# Redesigning a minibinder against a Bacillota acetyltransferase

Target acetyltransferase: MQHKGTQILETERLILRPFQATDVEPVFQNWTSDEKVTTYLTWPTHQTLQDTEDYVQFCLQSYSQEKTYRWVIELKENQQPIGDISVVSLDERVQAAELGWVLGSKWWGQGYMPEALEAVTHFLLEEVGCLRITAVHDSENRPSGRVMEKVGMTYEGTLRQAARNNRGFVDIAVYSLLHSDRKSR

Starting 70-residue minibinder: MELSEAVKRHLRLWMGYYGITDRAEVARIIAEAAELAARGAESIDIAGEQVSFDEDKSFEQVERILQHGQ

Here is the predicted structure of the unmutated complex.
Amino acid sequence: MQHKGTQILETERLILRPFQATDVEPVFQNWTSDEKVTTYLTWPTHQTLQDTEDYVQFCLQSYSQEKTYRWVIELKENQQPIGDISVVSLDERVQAAELGWVLGSKWWGQGYMPEALEAVTHFLLEEVGCLRITAVHDSENRPSGRVMEKVGMTYEGTLRQAARNNRGFVDIAVYSLLHSDRKSR
Amino acid sequence: MELSEAVKRHLRLWMGYYGITDRAEVARIIAEAAELAARGAESIDIAGEQVSFDEDKSFEQVERILQHGQ
Repeated sequence: MQHKGTQILETERLILRPFQATDVEPVFQNWTSDEKVTTYLTWPTHQTLQDTEDYVQFCLQSYSQEKTYRWVIELKENQQPIGDISVVSLDERVQAAELGWVLGSKWWGQGYMPEALEAVTHFLLEEVGCLRITAVHDSENRPSGRVMEKVGMTYEGTLRQAARNNRGFVDIAVYSLLHSDRKSR
Repeated sequence: MELSEAVKRHLRLWMGYYGITDRAEVARIIAEAAELAARGAESIDIAGEQVSFDEDKSFEQVERILQHGQ
């Protein structure tokens, strides 16, 4: 793998970019403080702007490393941050990356996350040299599974009681995308 | 020795992950950590684990527990 860090990516409707210090308020308003959004996530709903400030500053600290892949998803139309996507785990032995993401509830159901994932997976497979991309979801989080299917990921199985999130101990559905699975883009 | 702002942030993130979110309690634990650091301690126990006052070590500790998830 040749790590390149969090490069700016562009799609039809979106700019994927690093977090910046001015993101704290819109990030808090648009997803980190929303319990509907955090139900299936491993971190607690943010109660104050300070919670989100701490998270954003942690992300800013991480960009000094070329192995960091953490994007804000920004709408081109109004420059609004609407979600984020990141590599949450790397396994360089098998050239694999695990993705995690979140989208503000106001923007659900409009194809934004599949659009962002297409750009991120293309970048990781073609520019960084990943051979395998994974994503997992709480088995009760059916919409997340549908997003994974839309971007051409393959269901690999469900691991029983394999994670803990805001619902407690949960089953995890595992999906993957291989470099060899790609069609002409 | 003074706790850096980065270490205080790492401590707050760690506390949040373990459900310690009451602002007065968070402030008390940060103050306790500062006192320990002033006396030469290198870490503080939060939720049964030692969180390092070394900025790089506490960054790695927090990185391991933070996930976006879905």

The site had two parts. Binder helices 1 and 3 lay against a target helix carrying D54, Y55, Q57, F58, Q61 and S62, while the binder's C-terminal tail reached the target loop at T42 and W43 and the strands around G100, W101 and H137. All structures and outcomes here were computed, and none was tested by experiment.

## 1. F59W and V62A

In binder helix 3, F59 rested against target F58, Q61 and S62, and V62 also touched F58. Enlarging the first while shrinking the second was predicted to diminish binding sharply. The variant could not be placed reliably on the target, and neither substitution could be blamed individually. The starting design remained the current lead.

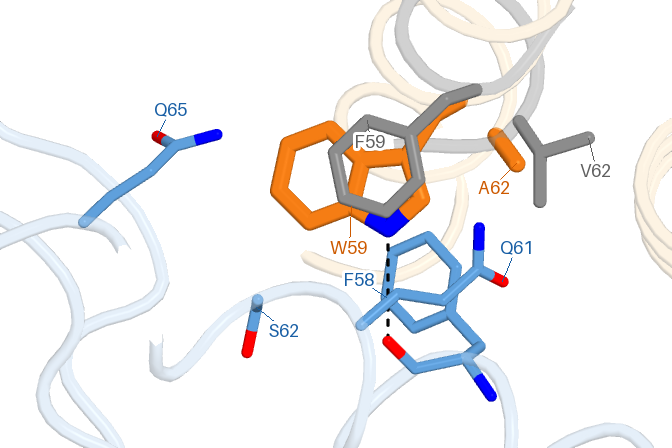
Binder F59W and V62A are shown with old side chains in gray, new ones in orange, and target F58, Q61, S62 and Q65 in blue. The close-ups each come from a single predicted structure, whose polar contacts are dashed; only those that persist from model to model count as bonds in the text.

## 2. G69L

The binder's tail residue G69 only grazed target L41, G100 and W101. Leucine left predicted binding about the same and was not kept. It met target T42 and I172, and binder H68 gained contact with target W43, so added contact did not guarantee improvement.

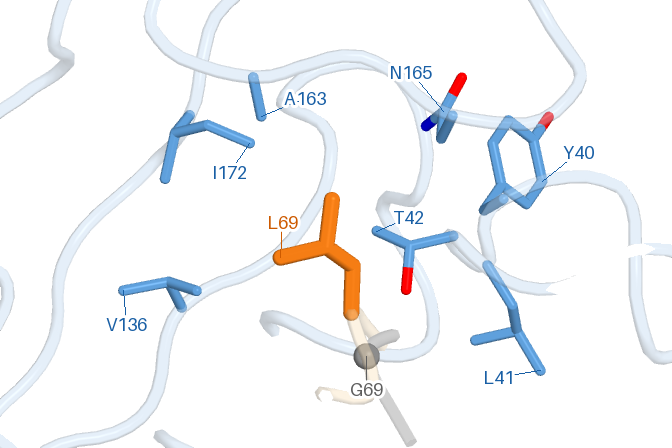
Binder G69L is shown near target L41, T42 and I172.

## 3. F59L

This substitution changed binder F59 alone, removing the ring that lay on target F58, Q61 and S62. It was expected to hurt greatly, and no dependable binding arrangement emerged. Leucine is also hydrophobic, which suggested that phenylalanine's size or flat shape mattered.

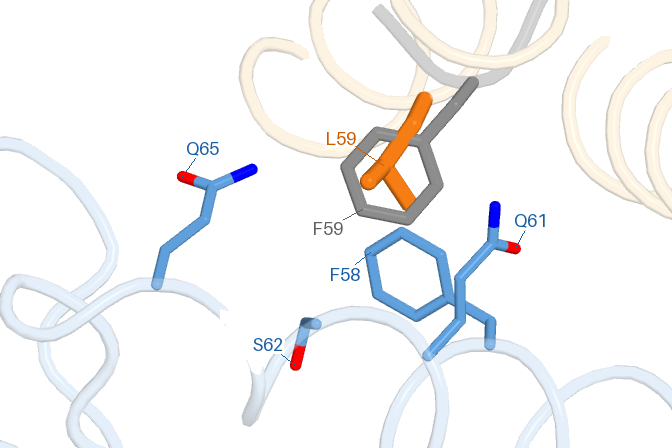
Binder F59L is shown beside target F58, Q61 and S62.

## 4. R23Q

R23, in binder helix 2, brushed target T48 and Q50. Glutamine was expected to make little difference and was set aside. It held no lasting target contact, consistent with a peripheral position.

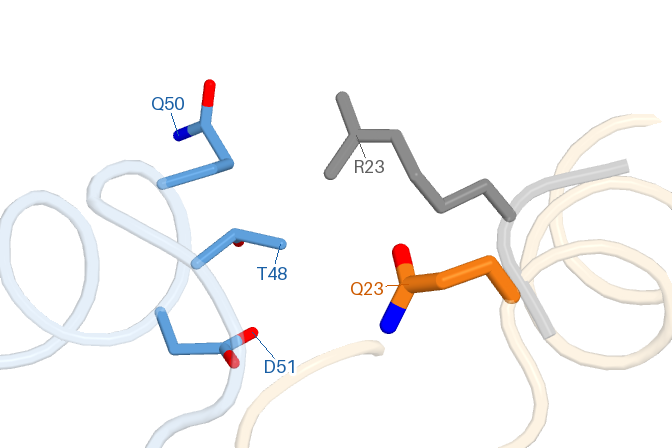
Binder R23Q is shown with target T48, Q50 and D51.

## 5. L66I

Binder L66, just beyond helix 3, sat against target Y55 and F58. With isoleucine, predicted binding held steady, and the current lead stood. Both contacts survived, suggesting tolerance for different branching, and binder T21 gained contact with target P44.

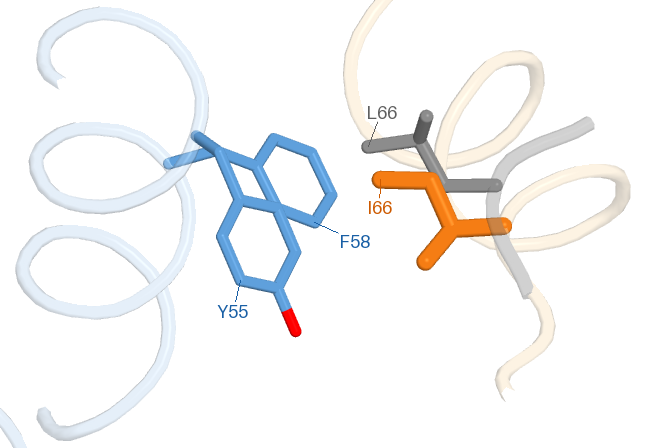
Binder L66I is shown beside target Y55 and F58.

## 6. F59N

Small, polar asparagine replaced binder F59 against target F58, Q61 and S62. This was predicted to diminish binding. N59 only skimmed F58 and Q61, and binder H10 and E55 lost their hydrogen bonds to Q61. The ring may therefore have steadied neighboring contacts as well as making its own.

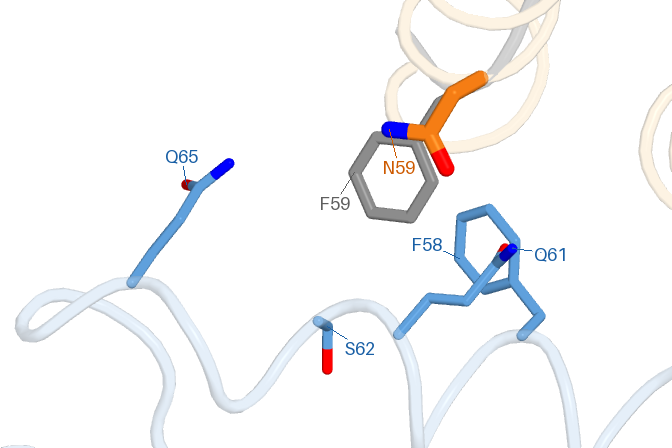
Binder F59N is shown with target F58, Q61 and S62.

## 7. R12K

R12, in binder helix 1, formed a salt bridge with target D54. Substituting lysine was expected to hurt. Yet the bridge persisted, and binder T21 gained contact with target P44, so the contacts did not explain the decline.

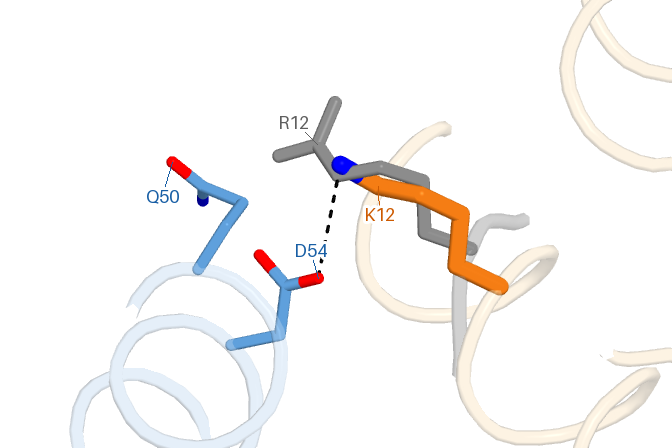
Binder R12K is shown near target Q50 and D54.

## 8. H68N and Q70N

Binder H68 hydrogen-bonded to target Y55 and D84 and lay against Y55 and G100. Binder Q70 touched target G100, W101 and H137 and bonded to the backbones of W101 and D138. Asparagine at both positions left predicted binding roughly unchanged and was not adopted.

N68 scarcely reached target V88, while N70 touched target G100 and bonded to the L99 and W101 backbones. Binder E55 and E63 also lost polar contacts. Why these losses cost so little was unclear.

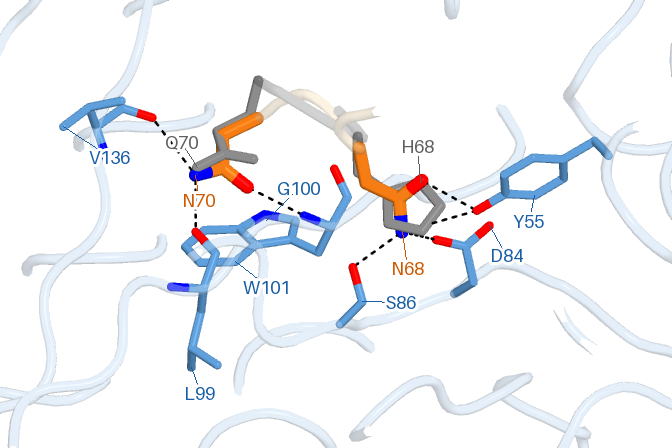
Binder H68N and Q70N are shown with target Y55, D84, L99, G100 and W101.

## 9. R9K

R9, in binder helix 1, lay along target D54 and Q57. Lysine was predicted to diminish binding severely, leaving no trustworthy model of the complex. Since the charge was preserved, arginine's reach or broad guanidinium group may have mattered.

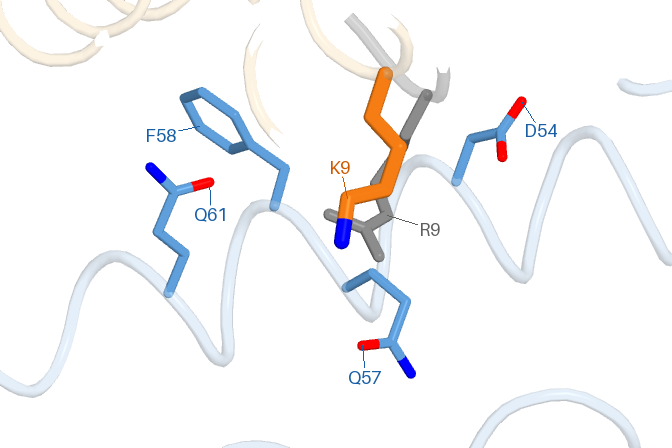
Binder R9K is shown beside target D54, Q57, F58 and Q61.

## 10. G16L

G16, in binder helix 1, made only glancing contact with target P44. Leucine was predicted to boost binding, and this variant became the current lead. L16 settled against target P44 and D51, and binder H68 gained a backbone hydrogen bond to target T42. Leucine probably filled empty space, and it may also have stabilized the helix, which glycine tends to weaken.

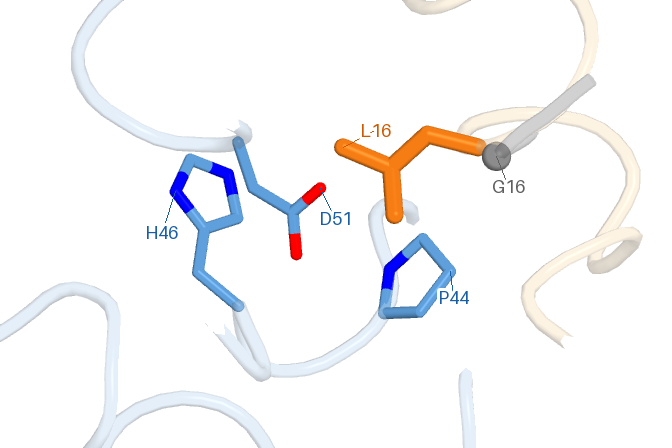
Binder G16L is shown with target P44, H46 and D51.

## 11. G69R

In the current lead, binder G69 made a backbone hydrogen bond to target W43. Arginine was expected to help and was carried forward with L16. R69 lay against target V88 and E98 and formed a salt bridge with E98, while nearby tail contacts rearranged. Charge pairing plausibly supplied what leucine had lacked here, although leucine was tried in an earlier background.

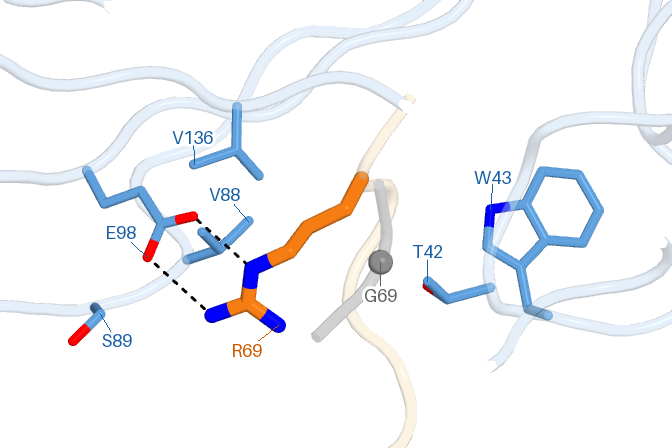
Binder G69R is shown near target W43, V88 and E98.

## 12. Q70Y

Binder Q70 now touched target W101 and M148 and made backbone-mediated hydrogen bonds with W101, V136, D138 and N141. Tyrosine was predicted to be about neutral and was not retained. It lay against target V136, A163 and I172 instead, while binder H68 and R69 lost some contacts. New hydrophobic packing may have balanced the lost bonds.

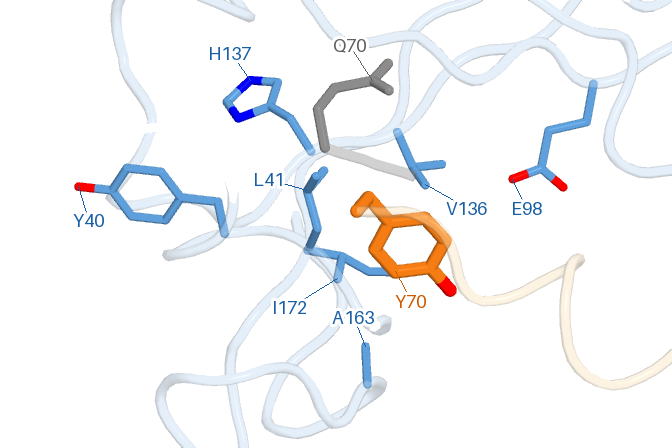
Binder Q70Y is shown with target V136, A163 and I172.

## 13. E55H

E55, in binder helix 3, hydrogen-bonded to target Q61. Histidine was expected neither to help nor to hurt, so glutamate stayed. H55 also bonded to Q61, suggesting that this contact did not need a negative charge.

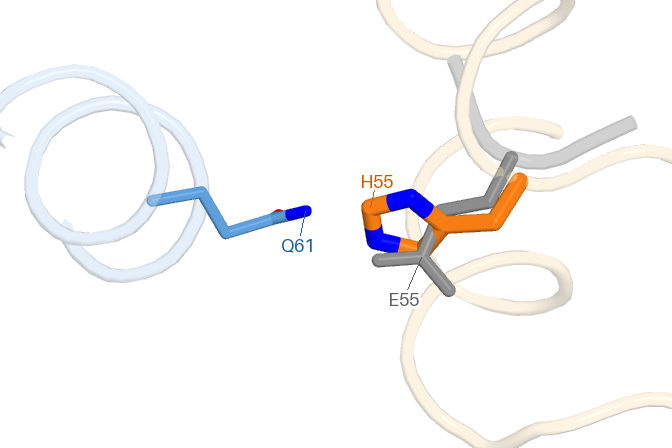
Binder E55H is shown beside target Q61.

## 14. E63K and Q67R

E63, in binder helix 3, touched target F58 and formed a salt bridge with target R70. Binder Q67, in the tail, touched target V88 and made backbone-mediated hydrogen bonds with T42 and V88. Together the substitutions were predicted to boost binding, and both entered the current lead.

K63 kept the F58 contact but traded the bridge for a hydrogen bond to target Q65, while R67 preserved glutamine's contacts. Binder Y17, E60 and R69 gained contacts with target W43, Q65 and T42, respectively, although binder H68 lost its bonds to target Y55 and D84. The benefit may have come from this wider resettling, and neither substitution could be credited alone.

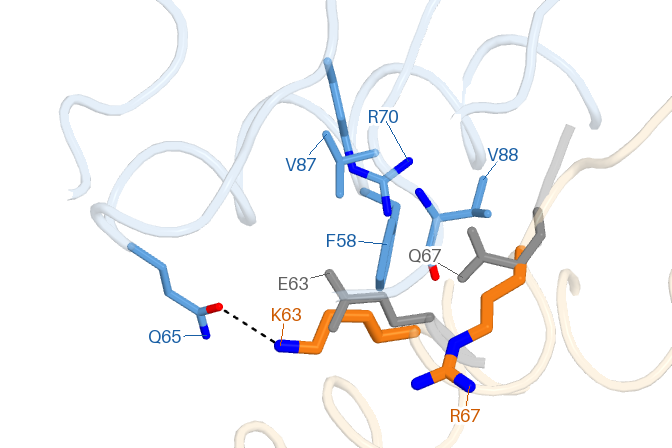
Binder E63K and Q67R are shown with target F58, Q65, R70 and V88.

## 15. R69H

Binder R69 lay across target T42, V88, E98 and V136, bonding to T42 through its backbone and pairing with E98's charge. Histidine was expected to hurt, and arginine stayed. H69 retained only the V136 contact, and binder Y17 and E60 also lost contacts. Shorter and mostly uncharged, histidine probably could not replace the salt bridge.

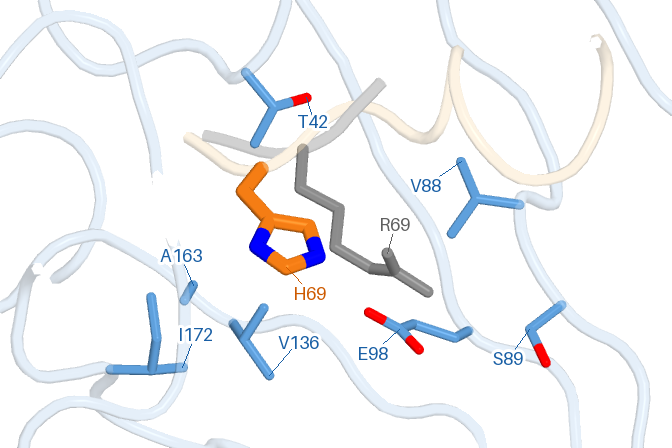
Binder R69H is shown near target T42, V88, E98 and V136.

## 16. L66M

Binder L66 still rested on target Y55 and F58. Methionine brought no appreciable change in predicted binding and was not kept. Like isoleucine, it touched both rings, suggesting that hydrophobic character mattered more than exact shape.

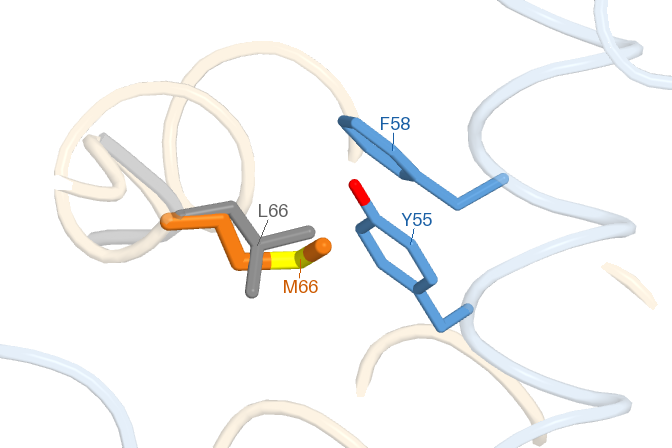
Binder L66M is shown beside target Y55 and F58.

## 17. L66R

Arginine replaced the same binder leucine against target Y55 and F58. This was predicted to diminish binding greatly. R66 kept the Y55 contact, lost F58 and came close to the positive charge of target R70, while binder Y17 and R67 lost packing. Repulsion and the cost of burying a charge were likely causes.

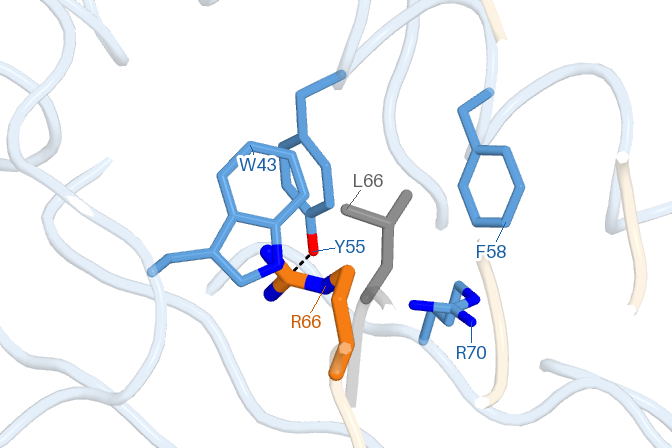
Binder L66R is shown with target W43, Y55, F58 and R70.

## The resulting design and what the predictions favored

Variant 14 was the best overall, carrying G16L, E63K, Q67R and G69R. Its interface was modelled with confidence, and it was predicted to bind far better than the starting design.

Final sequence: MELSEAVKRHLRLWMLYYGITDRAEVARIIAEAAELAARGAESIDIAGEQVSFDEDKSFEQVKRILRHRQ

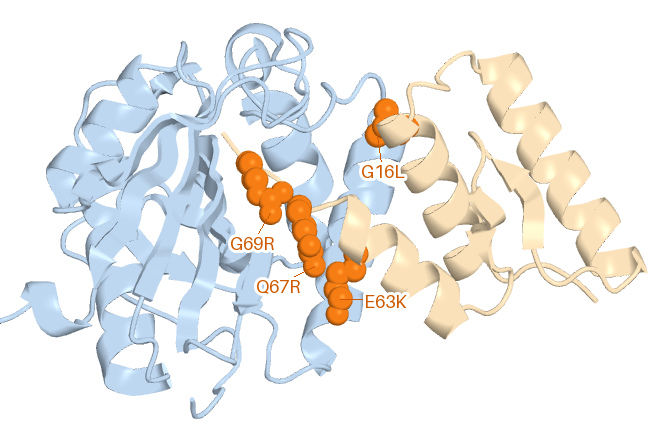
The whole final complex is shown with the target in pale blue, the binder in pale orange and side chains that differ from the start as orange spheres.

Around target Y55 and F58, the predictions favored a hydrophobic binder face, with phenylalanine at 59 and leucine, isoleucine or methionine at 66. Binder L13 and V62 completed that face, though neither was varied alone. In helix 1, they favored arginine over lysine at 9 and 12, near target D54, and leucine over glycine at 16, against target P44. In the tail, they favored arginine at 69, facing target E98. Binder K63 and R67 were supported only as a pair.

Binder positions 23, 55, 68 and 70 tolerated the substitutions tried, without gain. The predictions argued against removing the ring at 59, placing a positive charge at 66, swapping R69 for histidine, or assuming that lysine could stand in for arginine.